Interviewer: The target is a cyanophage baseplate Pam3 plug gp18 domain-containing protein from Bacillales, possibly just one domain of it: MGRVIEIKKNMIPYRFEIVLCSELFSFLVDYNAVSDSFSVDLYKDQELIVSGEQLVYGSPLFADFSDTRLPSVDLIPCDEANNETVVTWSNLSESVFLFVVEKDGAL

The starting binder is a nanobody, numbered sequentially along its chain: EVQLVESGGGLVQAGGSLRLSCVASGITLGYFIYAWYRQPPGNERDWVATIVRGLTRYADSVKGRFTVSRDNAKNTLYLQMNSLEPEDTATYYCWDFLNEIWGQGTLVTVSS

In silico complex, binder last:
Amino acid sequence: MGRVIEIKKNMIPYRFEIVLCSELFSFLVDYNAVSDSFSVDLYKDQELIVSGEQLVYGSPLFADFSDTRLPSVDLIPCDEANNETVVTWSNLSESVFLFVVEKDGAL
Amino acid sequence: EVQLVESGGGLVQAGGSLRLSCVASGITLGYFIYAWYRQPPGNERDWVATIVRGLTRYADSVKGRFTVSRDNAKNTLYLQMNSLEPEDTATYYCWDFLNEIWGQGTLVTVSS
């Protein structure tokens, strides 16, 4: 099974650091109760790269950005049981997780 | 043993259309999560589309031109590519989230 990133939703808003592709990144996670949606800000070397990226079920984070500072993995919110279609407060970190897709997966 | 086999790639002129197939073996496709990726020459693989049950998601660069679908009777995923541009030149792969496997890829070359 591939690597997943667990969002600790009960700590939101919060920041965590993680190594992706041998590089250190920092995520600031937030939640909007009006729209029942999650967002992340991505930092590298204390520099904000992407602000307000929404977690969308089945879509990689940062998919429409071409910044070379972005990690060379895709982070895709989805569930193993294939029972969900949206990311919500109730399902994040329960059934829906950020799946890591290594783009060099040919090896 | 689960395998994914892509086919349908080839040389096509800009503005043309092509339909790629991804045939699964060793498993019935069902409602598992699948994605299409593409790897342009000299670059990393880029996400193209995701299909979950009947829900689809597309990269902005292909929205309105590409359509992903599945035919469970044929155990096959499809990628219909219309209005092809030279920038669409890449090796196209399908990805199975549950089994974490890639296909071997099929090359699409779009000439101007």
């Amino acid at each position: 099974m591939g690597r997943v990133i667990e969002i600790k939703k009960n700590m939101i808003p919060y920041r965590f650091e993680i190594v992706l592709c041998s590089e250190l990144f920092s995520f600031l996670v937030d939640y909007n109760a009006v729209s029942d949606s999650f967002s992340v800000d991505l930092y590298k070397d204390q520099e904000l790269i992407v602000s307000g990226e929404q977690l969308v079920y089945g879509s990689p984070l940062f998919a429409d950005f071409s910044d070379t500072r972005l990690p060379s993995v895709d982070l895709i919110p989805c569930d193993e049981a294939n029972n969900e279609t949206v990311v919500t407060w109730s399902n994040l970190s329960e059934s829906v997780f950020l799946f890591v897709v290594e783009k060099d997966g040919a090896l | 043993e689960v395998q994914l086999v892509e086919s349908g790639g080839g040389l096509v002129q800009a503005g043309g259309s092509l339909r790629l197939s991804c045939v699964a073996s060793g498993i019935t496709l069902g409602y598992f999560i699948y994605a299409w990726y593409r790897q342009p020459p000299g670059n990393e693989r880029d996400w193209v589309a995701t299909i979950v049950r009947g829900l689809t998601r597309y990269a902005d660069s292909v929205k309105g031109r590409f359509t992903v679908s599945r035919d469970n009777a044929k155990n096959t995923l499809y990628l219909q590519m219309n209005s092809l541009e030279p920038e669409d030149t890449a090796t196209y792969y399908c990805w199975d989230f549950l089994n974490e496997i890639w296909g071997q890829g099929t090359l699409v070359t779009v000439s101007s």

How does it sit?

Designer: All the structures and outcomes here are computed predictions, not measurements. The binder's CDR2 lies along the target's Val56–Gly58 loop, where binder Thr50 and Arg57 hydrogen-bond to the backbone. From CDR1, Ile33 rests on target Cys78, while Trp95 and Phe97 of CDR3 cover target Val101. The framework joins in: Trp47 lies against target Ser59, Pro60 and Ala63, Tyr37 hydrogen-bonds to target Asp74, and Glu44 forms a salt bridge with target Lys103.

Interviewer: The first trial is T50A+F97E. My colleague expects it to bind more poorly than the starting design. Do the predictions agree?

Designer: Yes, it fares far worse, and no reliable pose emerges. Alanine cannot make Thr50's hydrogen bond to target Gly58, and glutamate puts a charge where Phe97 met the nonpolar target residues Ile76 and Val101. Either substitution could be responsible.

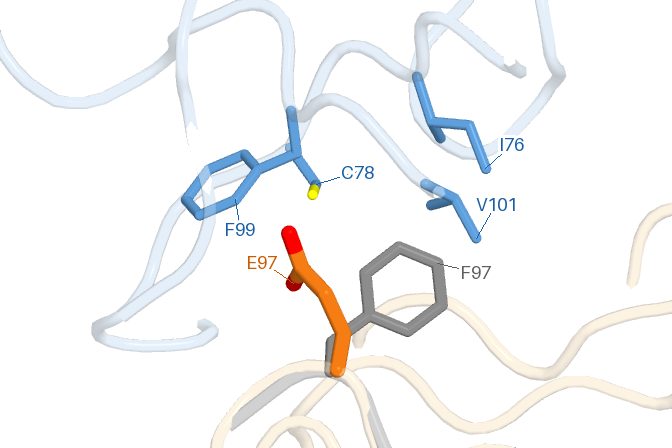
F97E laid onto the earlier pose near target Ile76, Cys78, Phe99 and Val101, with the old side chain gray, the new one orange and the target's residues blue. These views use one predicted model apiece and draw its polar contacts as dashes; the text counts only contacts that most of the models share.

Interviewer: Should I33L+R53K be avoided?

Designer: No, it boosts predicted binding and becomes the best design so far. Leu33 rests on target Cys78 as isoleucine did, and Lys53 lies against target Asn82 as arginine did. Both substitutions keep the chemistry and alter the shape, so a better fit is plausible, but the contacts show neither why nor which one matters.

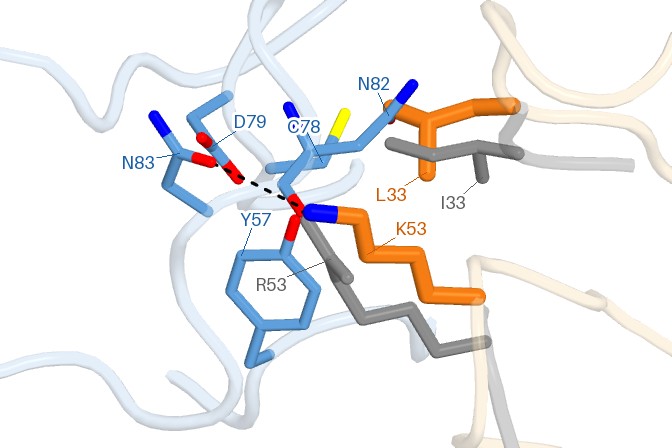
I33L+R53K with target Tyr57, Cys78, Asp79, Asn82 and Asn83.

Interviewer: True or false: F97P is predicted to bind less tightly than the best design so far.

Designer: True, by a wide margin. The binder's Phe97 spreads across target Ile76, Phe99 and Val101, whereas proline only grazes Val101. Binder Leu98 also leaves target Glu80, though Arg57 picks up target Ser59. Proline probably covers too little of this hydrophobic patch, and it may also constrain CDR3.

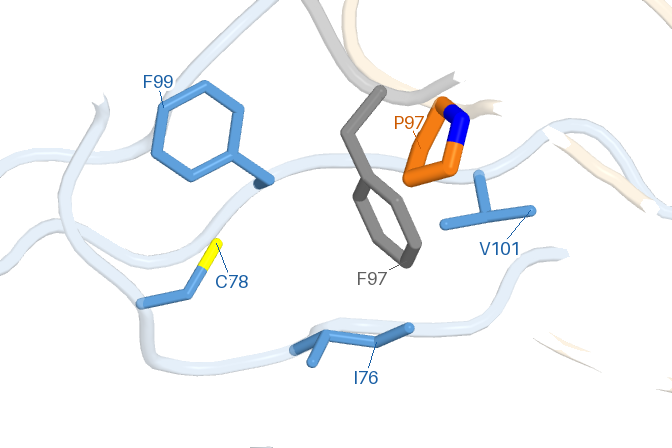
F97P with target Ile76, Cys78, Phe99 and Val101.

Interviewer: Is E100R modelled as a tighter or a looser binder?

Designer: Neither, it is about level, so Glu100 stays. This CDR3 glutamate lies against target Gly2, and arginine touches Met1 as well. Since reversing the charge changes so little, charge seems unimportant at this spot.

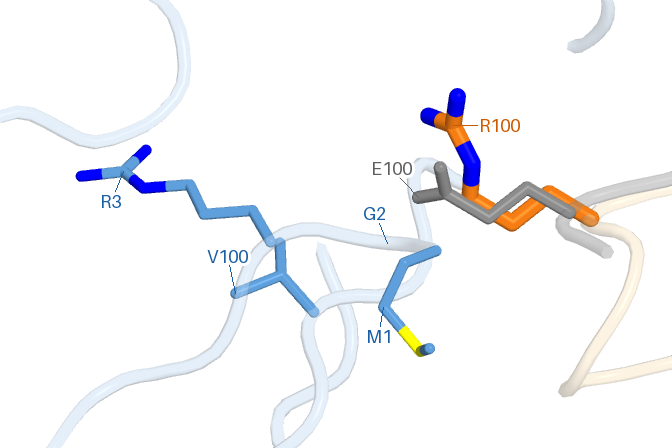
E100R with target Met1, Gly2, Arg3 and Val100.

Interviewer: Say whether G30Y hurts or helps predicted binding.

Designer: Neither, and it is not kept. Position 30 in CDR1 makes no consistent contact with the target as glycine or as tyrosine, so the ring apparently has nothing to engage.

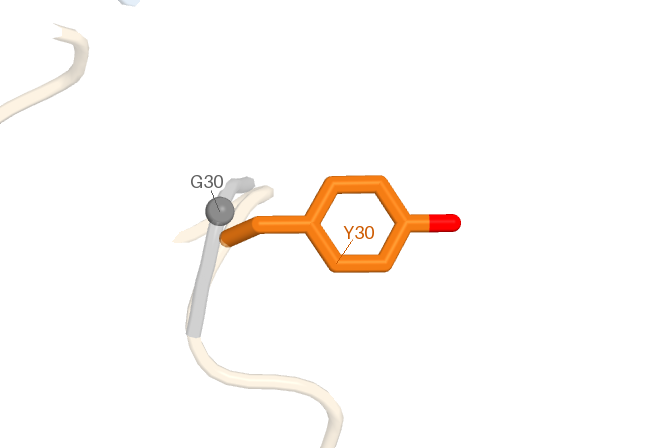
G30Y, with no target residue close enough to be drawn.

Interviewer: True or false: T50Q would cost the binder some of its predicted binding.

Designer: True, a great deal, and the complex has no dependable pose. The binder's Thr50 sits against target Gly58 and hydrogen-bonds to its backbone. Glutamine can form hydrogen bonds too, but is probably too long for such a close approach.

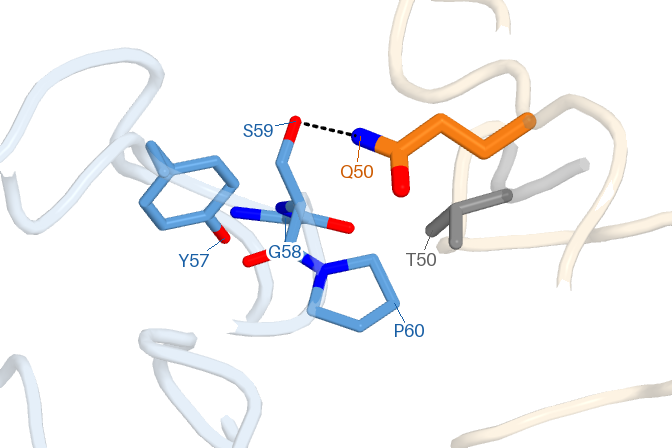
T50Q with target Tyr57, Gly58, Ser59 and Pro60.

Interviewer: My colleague thinks T50I will also bind more poorly than the best design so far. What is your opinion?

Designer: The predictions side with your colleague, though the drop is smaller than with glutamine. Isoleucine finds target Pro60 and Ile76 but gives up the contact and hydrogen bond with Gly58, and binder Trp47 loses target Ser59. It branches like threonine yet has no hydroxyl, which suggests the site wants a side chain both short and polar.

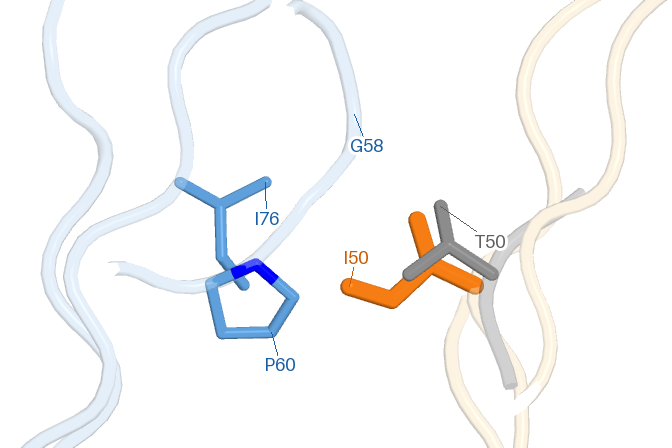
T50I with target Gly58, Pro60 and Ile76.

Interviewer: Is L33F+K53S one to avoid?

Designer: Yes, predicted binding drops. Phe33 keeps leucine's contact with target Cys78 and adds Ile76, while Ser53 still meets target Asn82. Elsewhere, binder Glu44 loses its salt bridge to target Lys103. The larger ring might shift the binder, but I cannot separate its effect from the serine's.

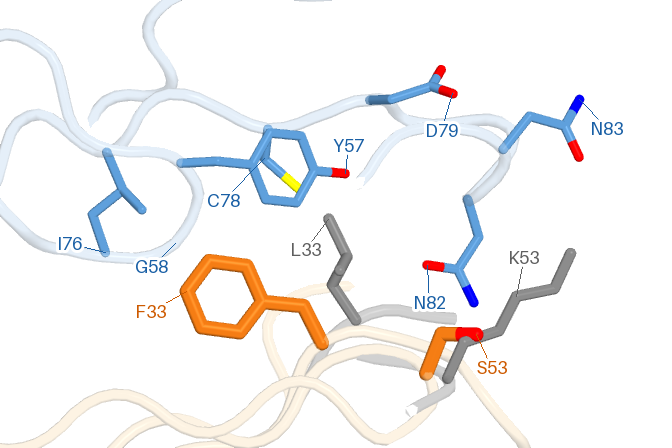
L33F+K53S with target Tyr57, Gly58, Ile76, Cys78, Asp79, Asn82 and Asn83.

Interviewer: True or false: L33Q is expected to bind less tightly than the best design so far.

Designer: True, much less tightly, and the binder cannot be placed with confidence. Leu33 offers target Cys78 a nonpolar surface. Glutamine is similar in size, so the likely trouble is burying its polar amide there.

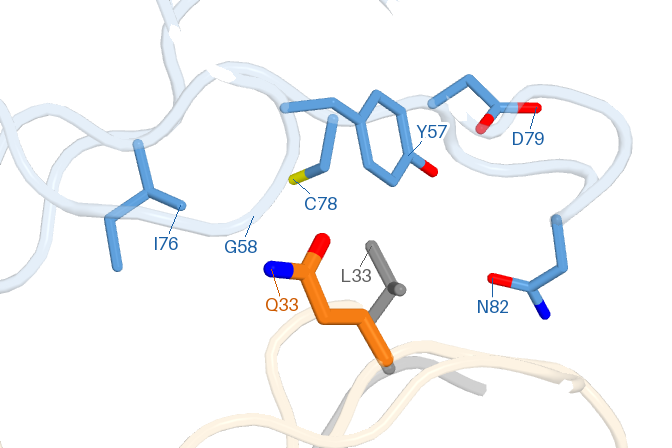
L33Q laid onto the earlier pose near target Tyr57, Gly58, Ile76, Cys78, Asp79 and Asn82.

Interviewer: Does L33Y come out tighter or looser?

Designer: Looser, in the prediction. Tyrosine keeps target Cys78, lies against Tyr57 and Asn82, and hydrogen-bonds to Tyr57 and Asp79. However, binder Val52 loses target Tyr57, Leu98 loses target Glu80, and Glu100 trades packing on target Gly2 for a hydrogen bond to its backbone. I infer that the bulky ring makes its contacts at the expense of the surrounding fit.

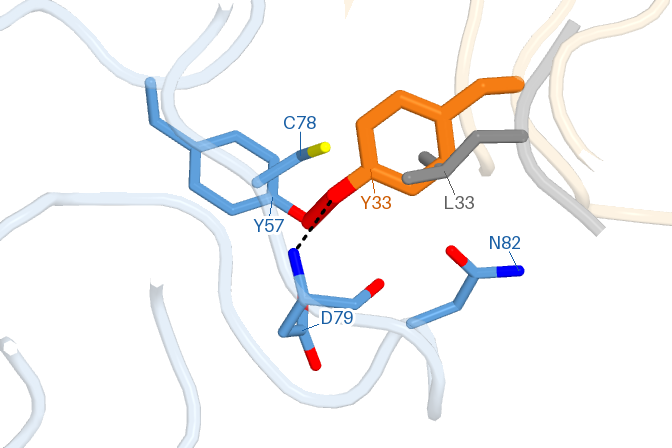
L33Y with target Tyr57, Cys78, Asp79 and Asn82.

Interviewer: Does L98K hurt or help?

Designer: It helps predicted binding, giving a new best design so far. In CDR3, Leu98 lay against target Glu80 and made backbone hydrogen bonds with Met1 and Gly2, while lysine merely brushes Met1. The gains lie elsewhere: binder Phe97 reaches target Met1, and the backbones of binder Leu33 and Asp60 hydrogen-bond to target Asn82 and Asp64, respectively. The Glu44 salt bridge is lost. The binder may be settling differently, since the lysine's own contacts do not explain the gain.

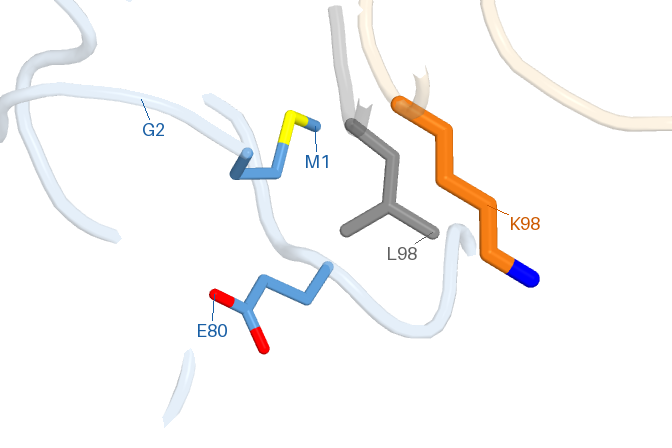
L98K with target Met1, Gly2 and Glu80.

Interviewer: True or false: L33T would give up some predicted binding.

Designer: True, the loss is large, and no convincing pose remains. The binder's Leu33 covers target Cys78 and now also has that backbone hydrogen bond to Asn82. Threonine is shorter and more polar, so it probably covers the cysteine poorly.

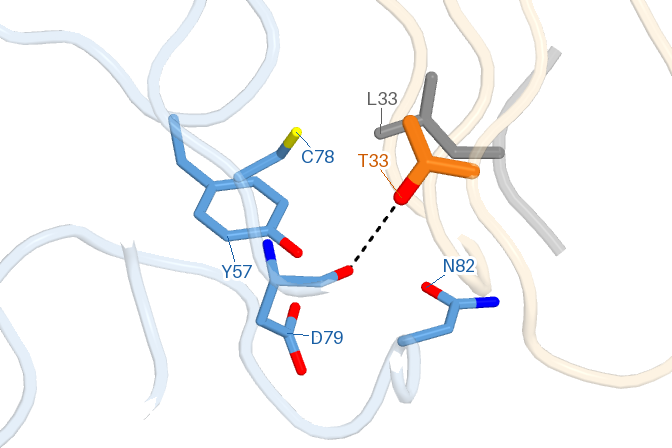
L33T with target Tyr57, Cys78, Asp79 and Asn82.

Interviewer: Is my colleague right to expect poorer binding from R57W?

Designer: Yes, far poorer by prediction, with no trustworthy placement. The binder's Arg57 runs along target Val56 and Gly58 and hydrogen-bonds to the backbone of target Tyr57. A broad, rigid tryptophan presumably cannot follow that loop as the slender, flexible arginine does.

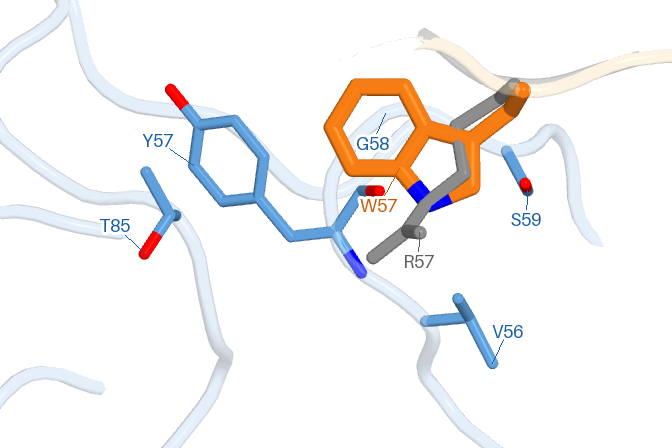
R57W laid onto the earlier pose near target Val56, Tyr57, Gly58, Ser59 and Thr85.

Interviewer: Should we stay away from W95F?

Designer: Yes, modelled binding falls. Phenylalanine still rests on target Val101, as tryptophan did. Around target Asn82, binder Lys53 gains a hydrogen bond to the backbone and binder Phe32 loses contact. The smaller ring may cover Val101 less fully, though the contacts do not settle that.

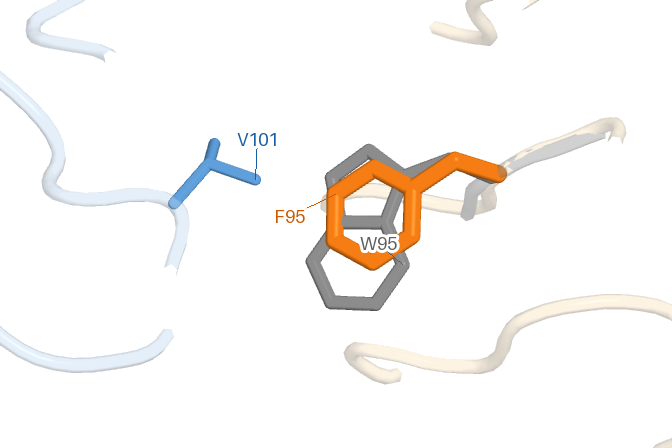
W95F with target Val101.

Interviewer: True or false: Y31N is predicted to bind less tightly than the best design so far.

Designer: False, it is predicted to bind more tightly and takes over as the best design so far. In CDR1, tyrosine by now only skims target Asn82, and so does asparagine. Binder Glu44 regains its salt bridge with target Lys103. Shedding a little-used ring may let the binder sit better, but the local contacts give no clear reason.

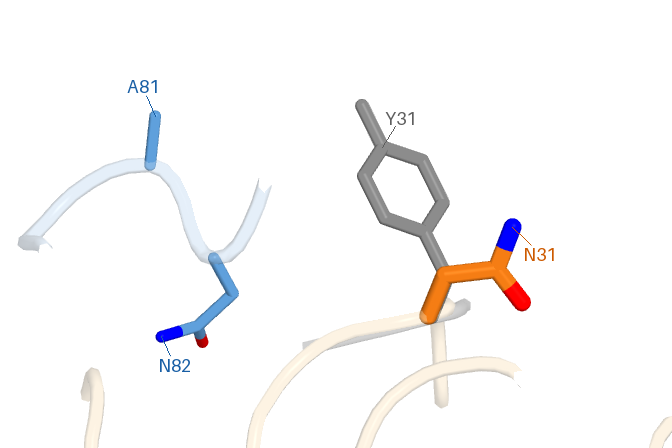
Y31N with target Ala81 and Asn82.

Interviewer: Is F32R+K98R expected to be tighter or looser?

Designer: Much looser. The binder's Phe32 lay against target Asn82, which arginine hardly reaches, and Arg98 loses lysine's faint contact with target Met1. Binder Phe97 also exchanges target Phe99 for Ile76. Losing the ring could unsettle CDR1, but either substitution may account for the drop.

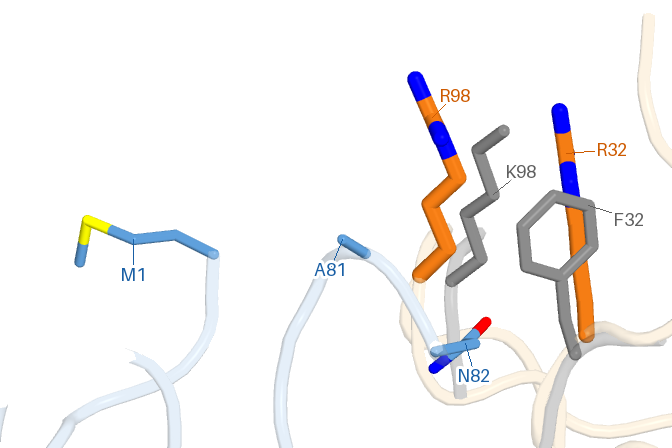
F32R+K98R with target Met1, Ala81 and Asn82.

Interviewer: Which design is best overall?

Designer: The one carrying Y31N+I33L+R53K+L98K, which has a confidently modelled interface and is predicted to bind far better than the start: EVQLVESGGGLVQAGGSLRLSCVASGITLGNFLYAWYRQPPGNERDWVATIVKGLTRYADSVKGRFTVSRDNAKNTLYLQMNSLEPEDTATYYCWDFKNEIWGQGTLVTVSS

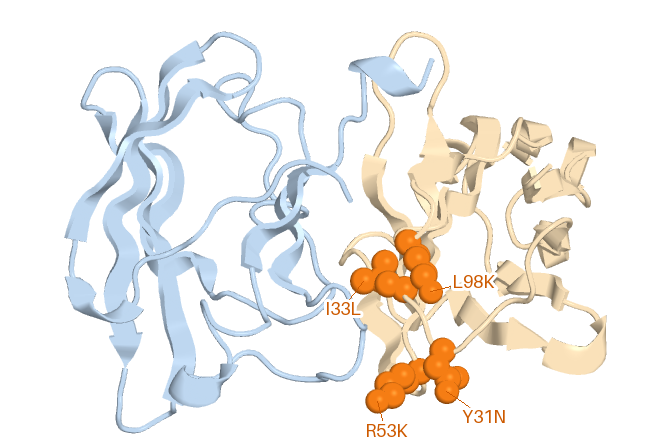
The whole final complex, with the target pale blue, the binder pale orange and the side chains that differ from the start as orange spheres.

Interviewer: What does this target want from a binder?

Designer: The predictions favor close-fitting polar groups along the target's Val56–Gly58 loop, with threonine at binder position 50 and arginine at 57 hydrogen-bonding to its backbone. Over target Cys78 they favor a medium-sized nonpolar side chain, with leucine at binder position 33. They also favor aromatic rings in CDR3: Trp95 on target Val101, and Phe97, which ends up against target Met1, Cys78, Asn82 and Phe99.

Around that core, the best design keeps its framework contacts through Tyr37, Glu44 and Trp47, along with Phe32 against target Asn82. Asn31 and Lys98 are favored despite making little contact. Lys53 ends up hydrogen-bonded to the backbone of target Asn83, although its benefit is never separated from Leu33's. Binder positions 30 and 100 tolerate the substitutions tried.

The predictions argue against polar or bulky side chains at binder position 33, a longer or purely nonpolar one at 50, tryptophan at 57, a smaller ring at 95 and proline at 97. They favor the fit of the whole interface over extra contacts from any single residue.